Fitting a minibinder to a mixed oily and charged surface

How does a small protein cover oily side chains when charged ones lie right beside them? Burying nonpolar surface generally favors binding, but burying a charge without a partner is costly. That is the problem posed by this largely helical site on a bacterial 4-hydroxyphenylacetate 3-hydroxylase C-terminal domain-containing protein.

The target sequence: MHRSTFHGVTRLAVKIDFICGLFIKGVEATGVADFRGIQTRVGEMLAWRNLFWAISDAMAKSPNPWHNGALLPNLDYGLAYRWFMSLGYPRIKEIIEQDLGSALIYINSHAKDFAAPELEPYLKKYMRGSNGMDAVERVKLMKLIWDSVGTEFASRHELYERNYTGSHENVRIELLLAAQMSGQVQEYKGFAEQCMMDYDLDGWLDRDYHWPLDE

The starting binder, with 71 residues and three helices: MSLEDRYDEAYDELLDNPSPTAYARFQLASYEFQKEKYEKANDPDSDLLIELYQEEIDETKEEIKELEAEE

This is the structural model for those sequences.
């Protein structure tokens, strides 16, 4: 479980690197890269990318001890990954659909028409991007974005298993059970108990006051 | 050819000719490039990370062999 969860988050992180590159190329190719809302959502996607790479590194650099001095990737951080992927990956797909959805739908509905000579002036007008990317390259880009987030070739067995075998409720229950078994629940409650011992009511109750119900 | 050059080439090949095999080759290039980065850092805190990337490399090579056999 420790090693397989590390492989899962790292495979996800590599996929998100690819998806981020595709999305940035996509918003540039459609001429919307400078819109503030688009830039904000690019930043949000990059934040999810950075989170999963950070978890991957932290799993290896804060390992759990194992038999004979061996080390295992940190499972607490791996469980956090399983929860956060259930939020982050659907959000990344939602951003792509929101910001590139019209281009993705148009290409998906009219893919065979892109070869038609009578459509070339129209494609030149709408598919014009920065110098150096022609209409065929843009069609490939949008198709690849669609395949990467809407189909199975790049994410099929990794994300399908995690989405269907680890429900949102089950992952959260696993986090609690792991914290109970490791003694972390008592550690965290102990911190609160120490804070309560330090807390002073600061004259809120007069020490010489006879509380009527105590008598 | 550097591992960074191989990563860039695998990325471009995936864009030009997308397929499960091209994606797996991009994964392999990514893991090899990342492994080299940590090896060059010469940081003992990265020893487990280097081991885990080698496991990913080995698994991805087997995946590529299986995918190529299906083509």
């Amino acid at each position: 479980m420790h090693r397989s969860t590390f492989h899962g988050v790292t495979r996800l992180a590599v996929k998100i690197d690819f998806i981020c590159g595709l999305f940035i190329k996509g918003v540039e190719a459609t001429g919307v890269a400078d819109f503030r809302g688009i830039q904000t959502r690019v930043g949000e996607m990059l934040a999810w990318r950075n989170l999963f790479w950070a978890i991957s590194d932290a799993m290896a650099k804060s390992p759990n001890p194992w038999h004979n001095g061996a080390l295992l990737p940190n499972l607490d951080y791996g469980l956090a990954y399983r929860w956060f992927m259930s939020l982050g990956y659907p959000r990344i797909k939602e951003i792509i659909e929101q910001d590139l959805g019209s281009a993705l739908i148009y290409i998906n509905s009219h893919a065979k028409d892109f070869a038609a000579p009578e459509l070339e002036p129209y494609l030149k007008k709408y598919m014009r991007g920065s110098n150096g990317m022609d209409a065929v390259e843009r069609v490939k880009l949008m198709k690849l974005i669609w395949d990467s987030v809407g189909t199975e070739f790049a994410s099929r067995h990794e994300l399908y298993e995690r989405n269907y075998t680890g429900s949102h409720e089950n992952v959260r229950i696993e986090l609690l059970l792991a914290a109970q078994m490791s003694g972390q629940v008592q550690e965290y409650k102990g911190f609160a108990e120490q804070c309560m011992m330090d807390y002073d009511l600061d004259g809120w109750l007069d020490r010489d006051y006879h509380w009527p119900l105590d008598e | 050819m550097s591992l960074e050059d191989r990563y860039d080439e695998a990325y471009d090949e995936l864009l030009d000719n997308p397929s499960p095999t091209a994606y797996a080759r991009f994964q392999l290039a990514s893991y090899e490039f990342q492994k080299e980065k940590y090896e060059k850092a010469n940081d003992p805190d990265s020893d487990l990370l280097i081991e885990l990337y080698q496991e990913e490399i080995d698994e991805t090579k087997e995946e590529i062999k299986e995918l190529e056999a299906e083509e």

Every structure and outcome here is a computer prediction, with no laboratory measurement behind it. Each trial alters the binder and is compared with the reference, the best design so far, which is initially the starting one.

1. Is predicted binding better, worse or tied with Gln34→Arg and Leu48→Phe? Worse. In the reference, Gln34 on helix 2 lies against target Trp53, and Leu48 on helix 3 meets target Ala60 and Pro63. Both replacements are larger, but the variant cannot be placed reliably, so its contacts offer no explanation. Neither change is kept.

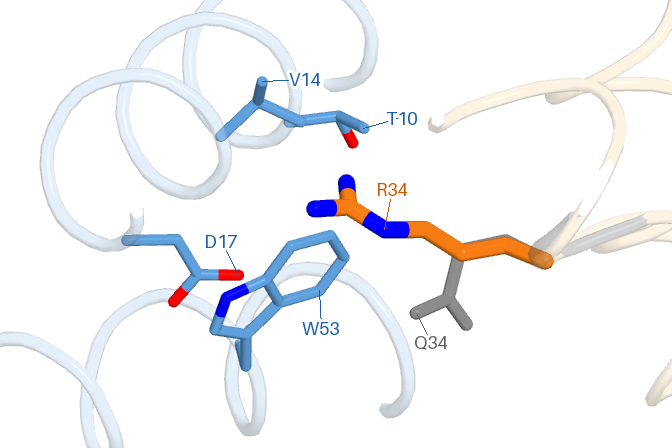
Gln34→Arg is laid onto the reference pose near target Val14, Asp17 and Trp53, with the old side chain gray, the new one orange and target residues blue. Throughout, dashed lines are the polar contacts of just the one model drawn; some don't hold up in repeat predictions, and the text doesn't count them.

2. Do Tyr38→Phe and Leu48→Phe hurt predicted binding? Yes, and both are dropped. Tyr38 on helix 2 hydrogen-bonds to target Asp57, which phenylalanine's side chain cannot do. Losing that bond may matter, but the variant's position is uncertain, and the bulkier Phe48 could also be responsible.

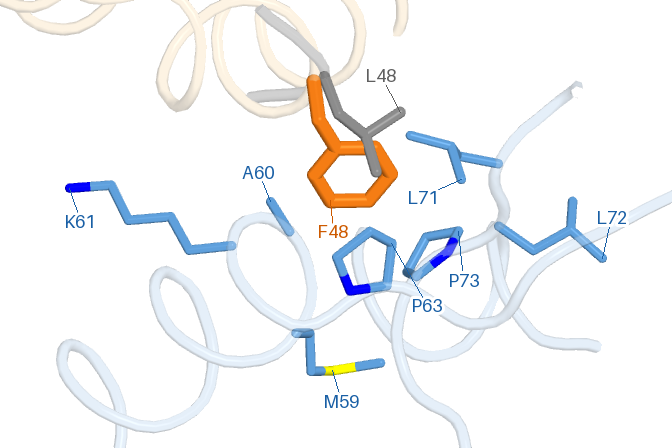
Leu48→Phe is overlaid on the reference pose near target Ala60, Pro63, Leu71, Leu72 and Pro73.

3. Do Tyr11→Phe, Leu15→Ala and Leu48→Phe bring a predicted gain, a loss or neither? A loss. On helix 1, Tyr11 rests on target Phe18, while Leu15 only grazes target Leu22, Lys25, Lys140 and Leu144. No dependable complex emerges. Phe48 is common to these losses but never appears alone, so the reference stays and the cause remains open.

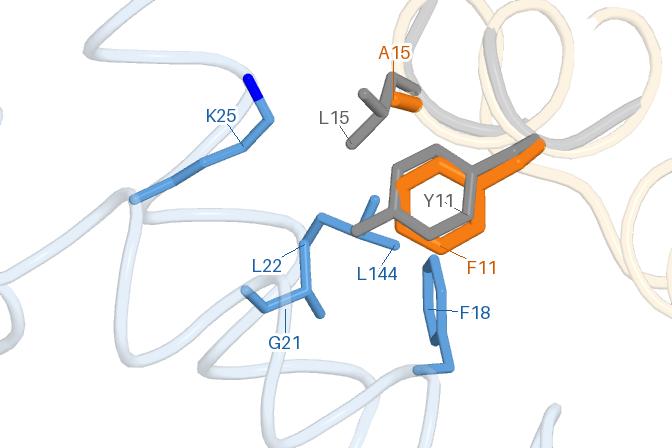
Tyr11→Phe and Leu15→Ala are overlaid on the reference pose near target Phe18, Leu22 and Lys25.

4. How does the variant with Leu15→Ala and Tyr31→Phe compare in predicted binding? It is worse, and is set aside. Tyr31 on helix 2 covers target Thr10 and Val14. The changes remove its hydroxyl and shorten a side chain on helix 1, but without a trustworthy arrangement, neither can be tied to a lost contact.

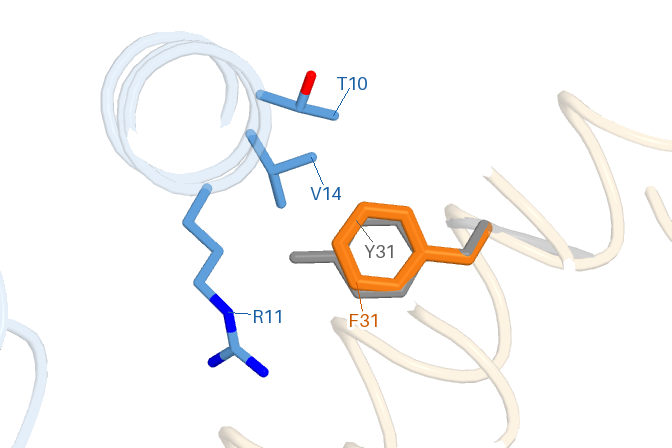
Tyr31→Phe is overlaid on the reference pose beside target Thr10, Arg11 and Val14.

5. Is binding expected to suffer from Tyr11→Phe and Pro18→Gly? No, it improves, and this variant becomes the reference. Phe11 keeps target Phe18 and also reaches Gly21, while binder Leu15 settles against target Leu22 and Lys25. In the binder's loop, Gly18 only brushes target Leu144, where proline sat firmly. A ring without a hydroxyl may suit this oily patch, or a more flexible loop may let helix 1 settle.

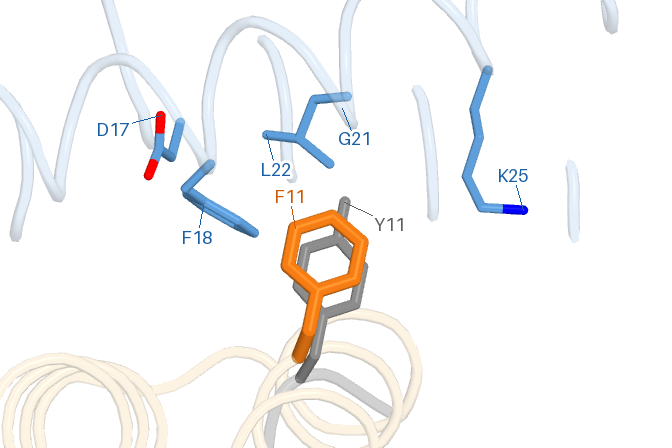
Tyr11→Phe is shown with target Phe18, Gly21, Leu22 and Lys25.

6. Do Gln34→Arg and Leu49→Ala count as a predicted gain, a loss or neutral? A large loss, so both are discarded. Leu49 on helix 3 spans target Phe6, Ala60 and Lys61, and alanine could leave a gap there. That is only an inference, since the complex is poorly defined and the residue facing target Trp53 changes too.

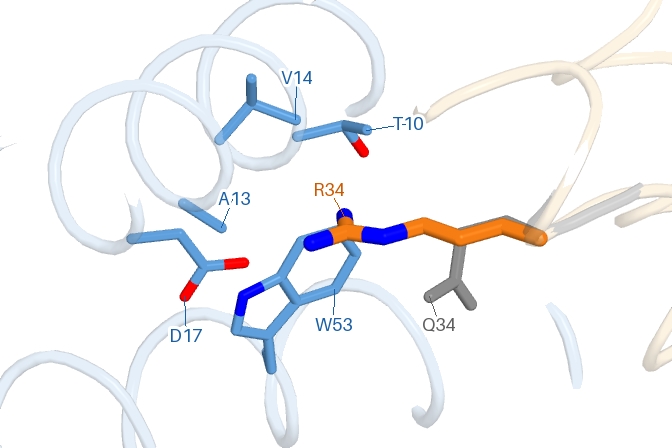
Gln34→Arg is overlaid on the reference pose near target Val14, Asp17 and Trp53.

7. Are Phe26→Tyr and Glu56→Ser predicted to be better, worse or level? Far worse, and the reference holds. Phe26 on helix 2 lies on target Val14 and Phe18, where a hydroxyl might be awkward to bury. Glu56 on helix 3 hydrogen-bonds to target His7 and forms a salt bridge with Arg11, which neutral serine cannot reproduce. No credible binding mode appears to distinguish these explanations.

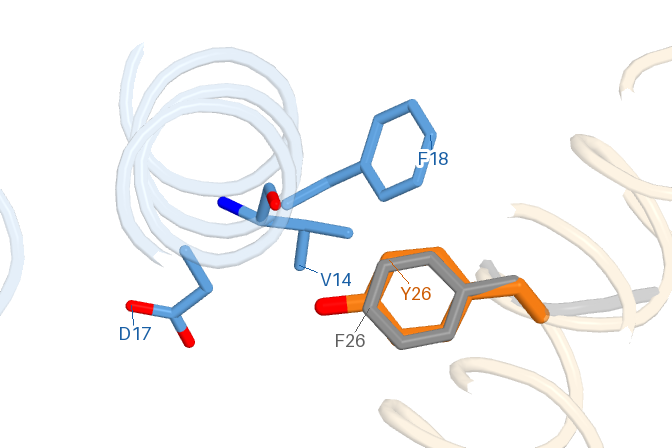
Phe26→Tyr is overlaid on the reference pose beside target Val14, Asp17 and Phe18.

8. Do Asp43→Tyr and Glu56→His weaken predicted binding? Yes, greatly, and neither is retained. Asp43, in a binder loop, pairs with target Lys61, as Glu56 does with target Arg11. Removing both negative charges plausibly leaves those basic residues less well matched, although the variant's placement is too doubtful to confirm it.

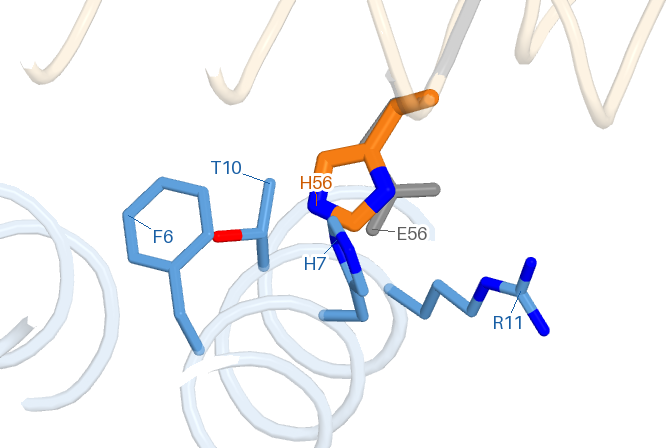
Glu56→His is overlaid on the reference pose near target His7, Thr10 and Arg11.

9. Would Leu49→Val and Glu56→Trp be labelled a predicted gain, a loss or neutral? A large loss, leaving the reference unchanged. Valine has less reach than leucine toward target Phe6 and Ala60, and tryptophan puts a bulky neutral ring where an acid meets target His7 and Arg11. Either could be costly, but there is no reliable structure to inspect.

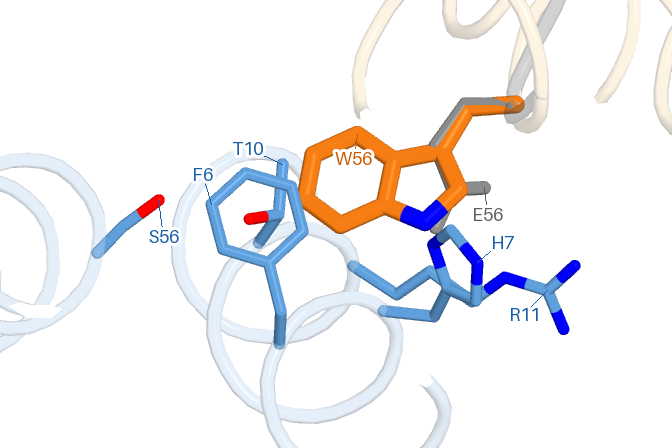
Glu56→Trp is overlaid on the reference pose near target Phe6, His7 and Arg11.

10. Where do Phe11→Tyr and Asp43→Glu leave predicted binding? Far below the reference, so both are rejected. One restores a hydroxyl beside target Phe18 and Gly21, and the other lengthens the acid that pairs with target Lys61. The result fits a preference for Phe11, but the second change and an unsettled complex prevent a firm conclusion.

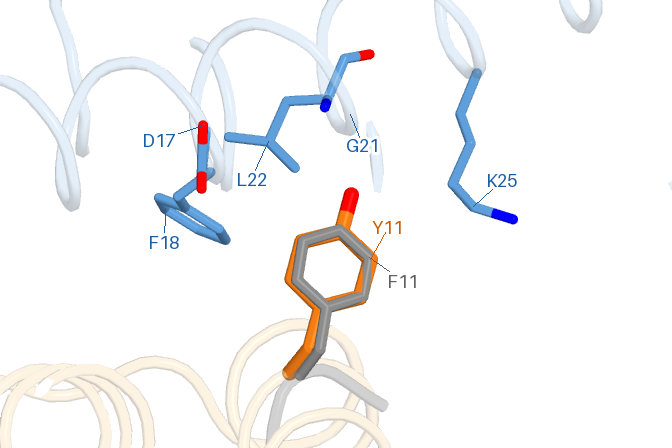
Phe11→Tyr is shown with target Phe18, Gly21 and Leu22.

11. Do Leu15→Ala, Tyr31→Phe and Gln34→Arg harm predicted binding? No, they help, and all three enter the reference. Arg34 keeps target Trp53 and adds a salt bridge to Asp57, although it also approaches the like-charged target Arg49. Phe31 lies on target Arg11 and Val14. Ala15 gives up leucine's firm contact with target Leu22 and Lys25, while binder Phe11 now reaches that lysine. The new charge pair may contribute, yet each change has also appeared in losing variants, so the combination seems to matter.

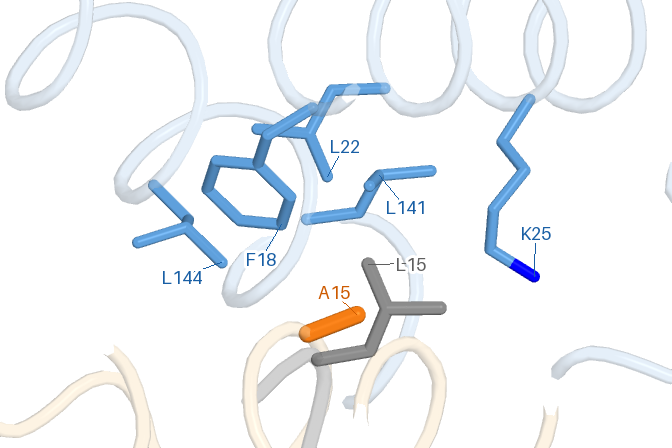
Leu15→Ala is shown with target Phe18, Leu22, Lys25 and Leu144.

12. Are Tyr38→Phe and Leu48→Phe a predicted gain, a loss or neutral on this reference? A gain, and both are carried forward. Phe48 retains target Ala60 and Pro63 and extends onto Leu71, Leu72 and Pro73, a nonpolar patch suited to a broad ring. Phe38 loses the hydrogen bond to target Asp57 but still rests against it and Lys61. The same pair loses in trial 2, so its effect depends on the rest of the binder. Perhaps Arg34, now partnering target Asp57, makes the hydroxyl dispensable.

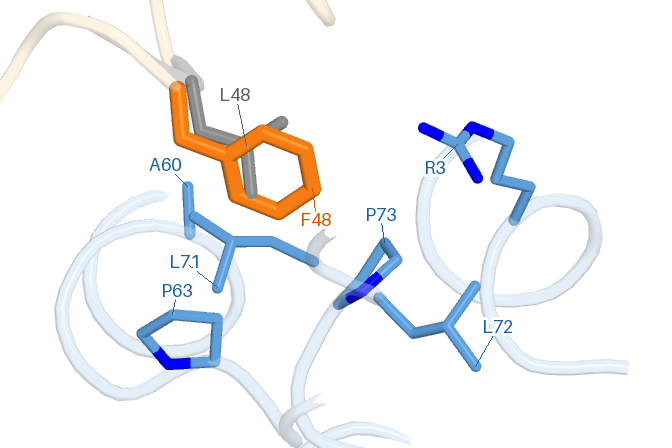
Leu48→Phe is shown with target Ala60, Pro63, Leu71, Leu72 and Pro73.

13. With Leu14→Ala and Ser30→Thr, is modelled binding better, worse or tied? Better, making this the reference. Ala14 on helix 1 still touches target Phe18. Thr30 on helix 2 keeps target Val14 and, with its extra methyl group, also meets Trp53. Binder Tyr7 gains a hydrogen bond to target Asp17, and binder Phe11 reaches target Leu22. Trimming one side chain while enlarging another may give a closer fit, though their shares cannot be separated.

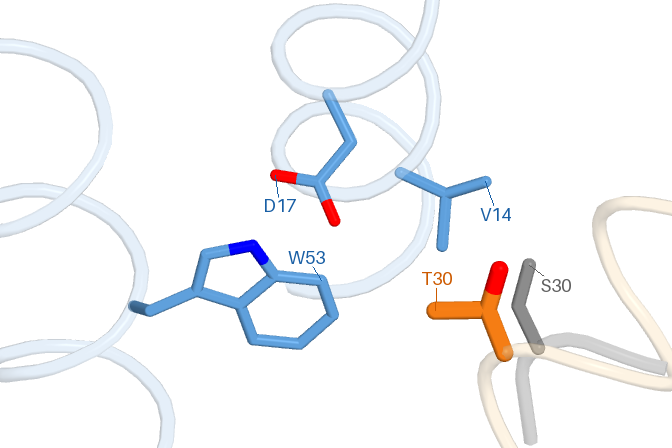
Ser30→Thr is shown with target Val14, Asp17 and Trp53.

14. Do Tyr7→His and Leu52→Phe cost the binder any predicted affinity? Yes, a great deal, and both are dropped. The shorter histidine on helix 1 loses the bond to target Asp17 and finds no lasting partner. Phe52 on helix 3 keeps target Arg3 and Phe6 and adds Ala60 and Pro73, but binder Phe48 loses target Leu72 and Pro73. The two rings may compete for space, and the missing hydrogen bond may add to the cost.

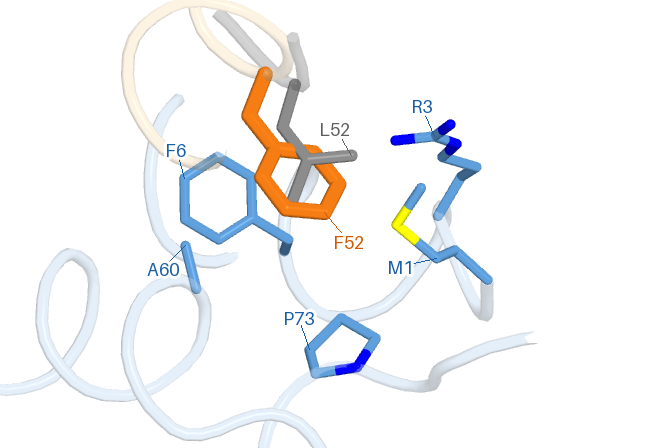
Leu52→Phe is shown with target Arg3, Phe6, Ala60 and Pro73.

15. Do Glu56→Ser and Thr60→Asp amount to a predicted gain, a loss or neither? Neither, as the result is about level and the reference stays. Ser56 still hydrogen-bonds to target His7 but gives up Thr10 and the salt bridge to Arg11. One turn along helix 3, Asp60 replaces threonine's hydrogen bond to that arginine with a salt bridge. Relocating the charge may compensate, so Glu56 is not indispensable in this setting.

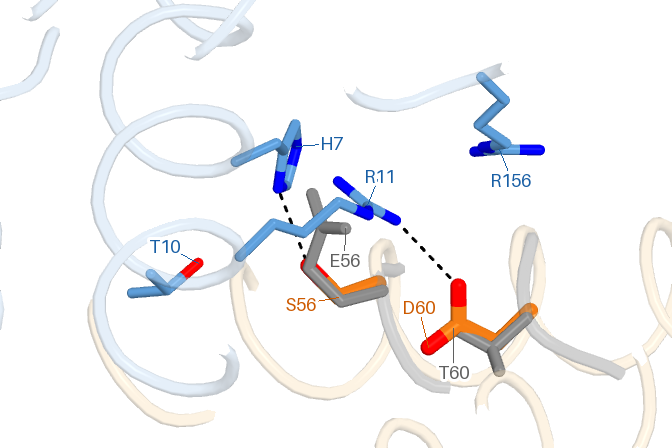
Glu56→Ser and Thr60→Asp are shown with target His7, Thr10 and Arg11.

16. How do Phe38→Leu, Asp43→Leu and Leu52→Arg fare in predicted binding? Worse, so none is kept. Leu38 lacks the ring's steady contact with target Asp57, and Leu43 only skims target Lys61, with no salt bridge. Arg52 retains target Phe6 but loses Arg3, whose salt bridge to binder Glu51 also disappears. Repulsion between the arginines could contribute, alongside the other losses.

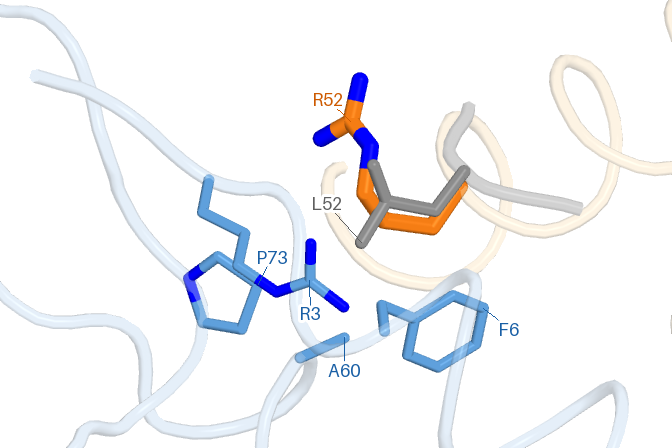
Leu52→Arg is shown with target Arg3, Phe6, Ala60 and Pro73.

The best design is the one from trial 13, which also carries the changes from trials 5, 11 and 12. It is predicted to bind far better than the start, with a confidently modelled interface.

Its sequence: MSLEDRYDEAFDEAADNGSPTAYARFQLATFEFRKEKFEKANDPDSDFLIELYQEEIDETKEEIKELEAEE

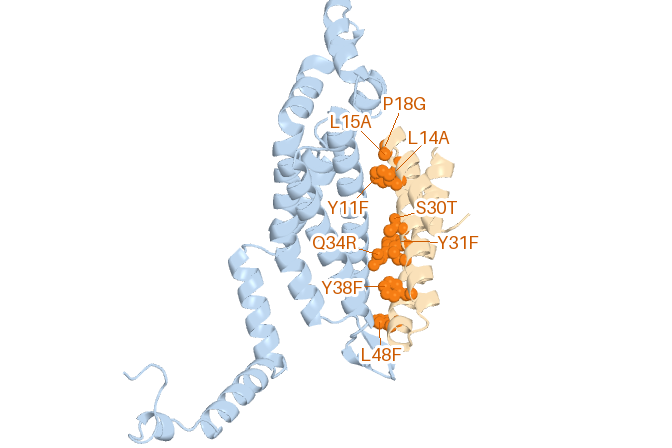
The whole final complex shows the target in pale blue, the binder in pale orange and side chains that differ from the start as orange spheres.

What does this target want from a binder? The predictions favor nonpolar cover fitted to each patch. Binder Phe11 and Phe26 lie on target Phe18, with small alanines at binder positions 14 and 15. Binder Thr30 and Phe31 cover target Val14. Binder Phe48 spreads over the target's Pro63 and Leu71 to Pro73, while binder Leu49 and Leu52 meet target Phe6.

They also favor partners for the surrounding charges. Binder Tyr7 hydrogen-bonds to target Asp17, and binder Arg34 pairs with target Asp57, beside binder Phe38. Binder Asp43 meets target Lys61, binder Glu51 and Glu55 face target Arg3, and binder Glu56, Glu59 and Glu63 gather around target Arg11.

The predictions argue against shrinking binder Leu49, putting a ring or positive charge at position 52, adding hydroxyls to the rings at 11 and 26, or removing acids without compensation. These cautions are tentative because every change comes with others, and changes that lose in one binder can win in another.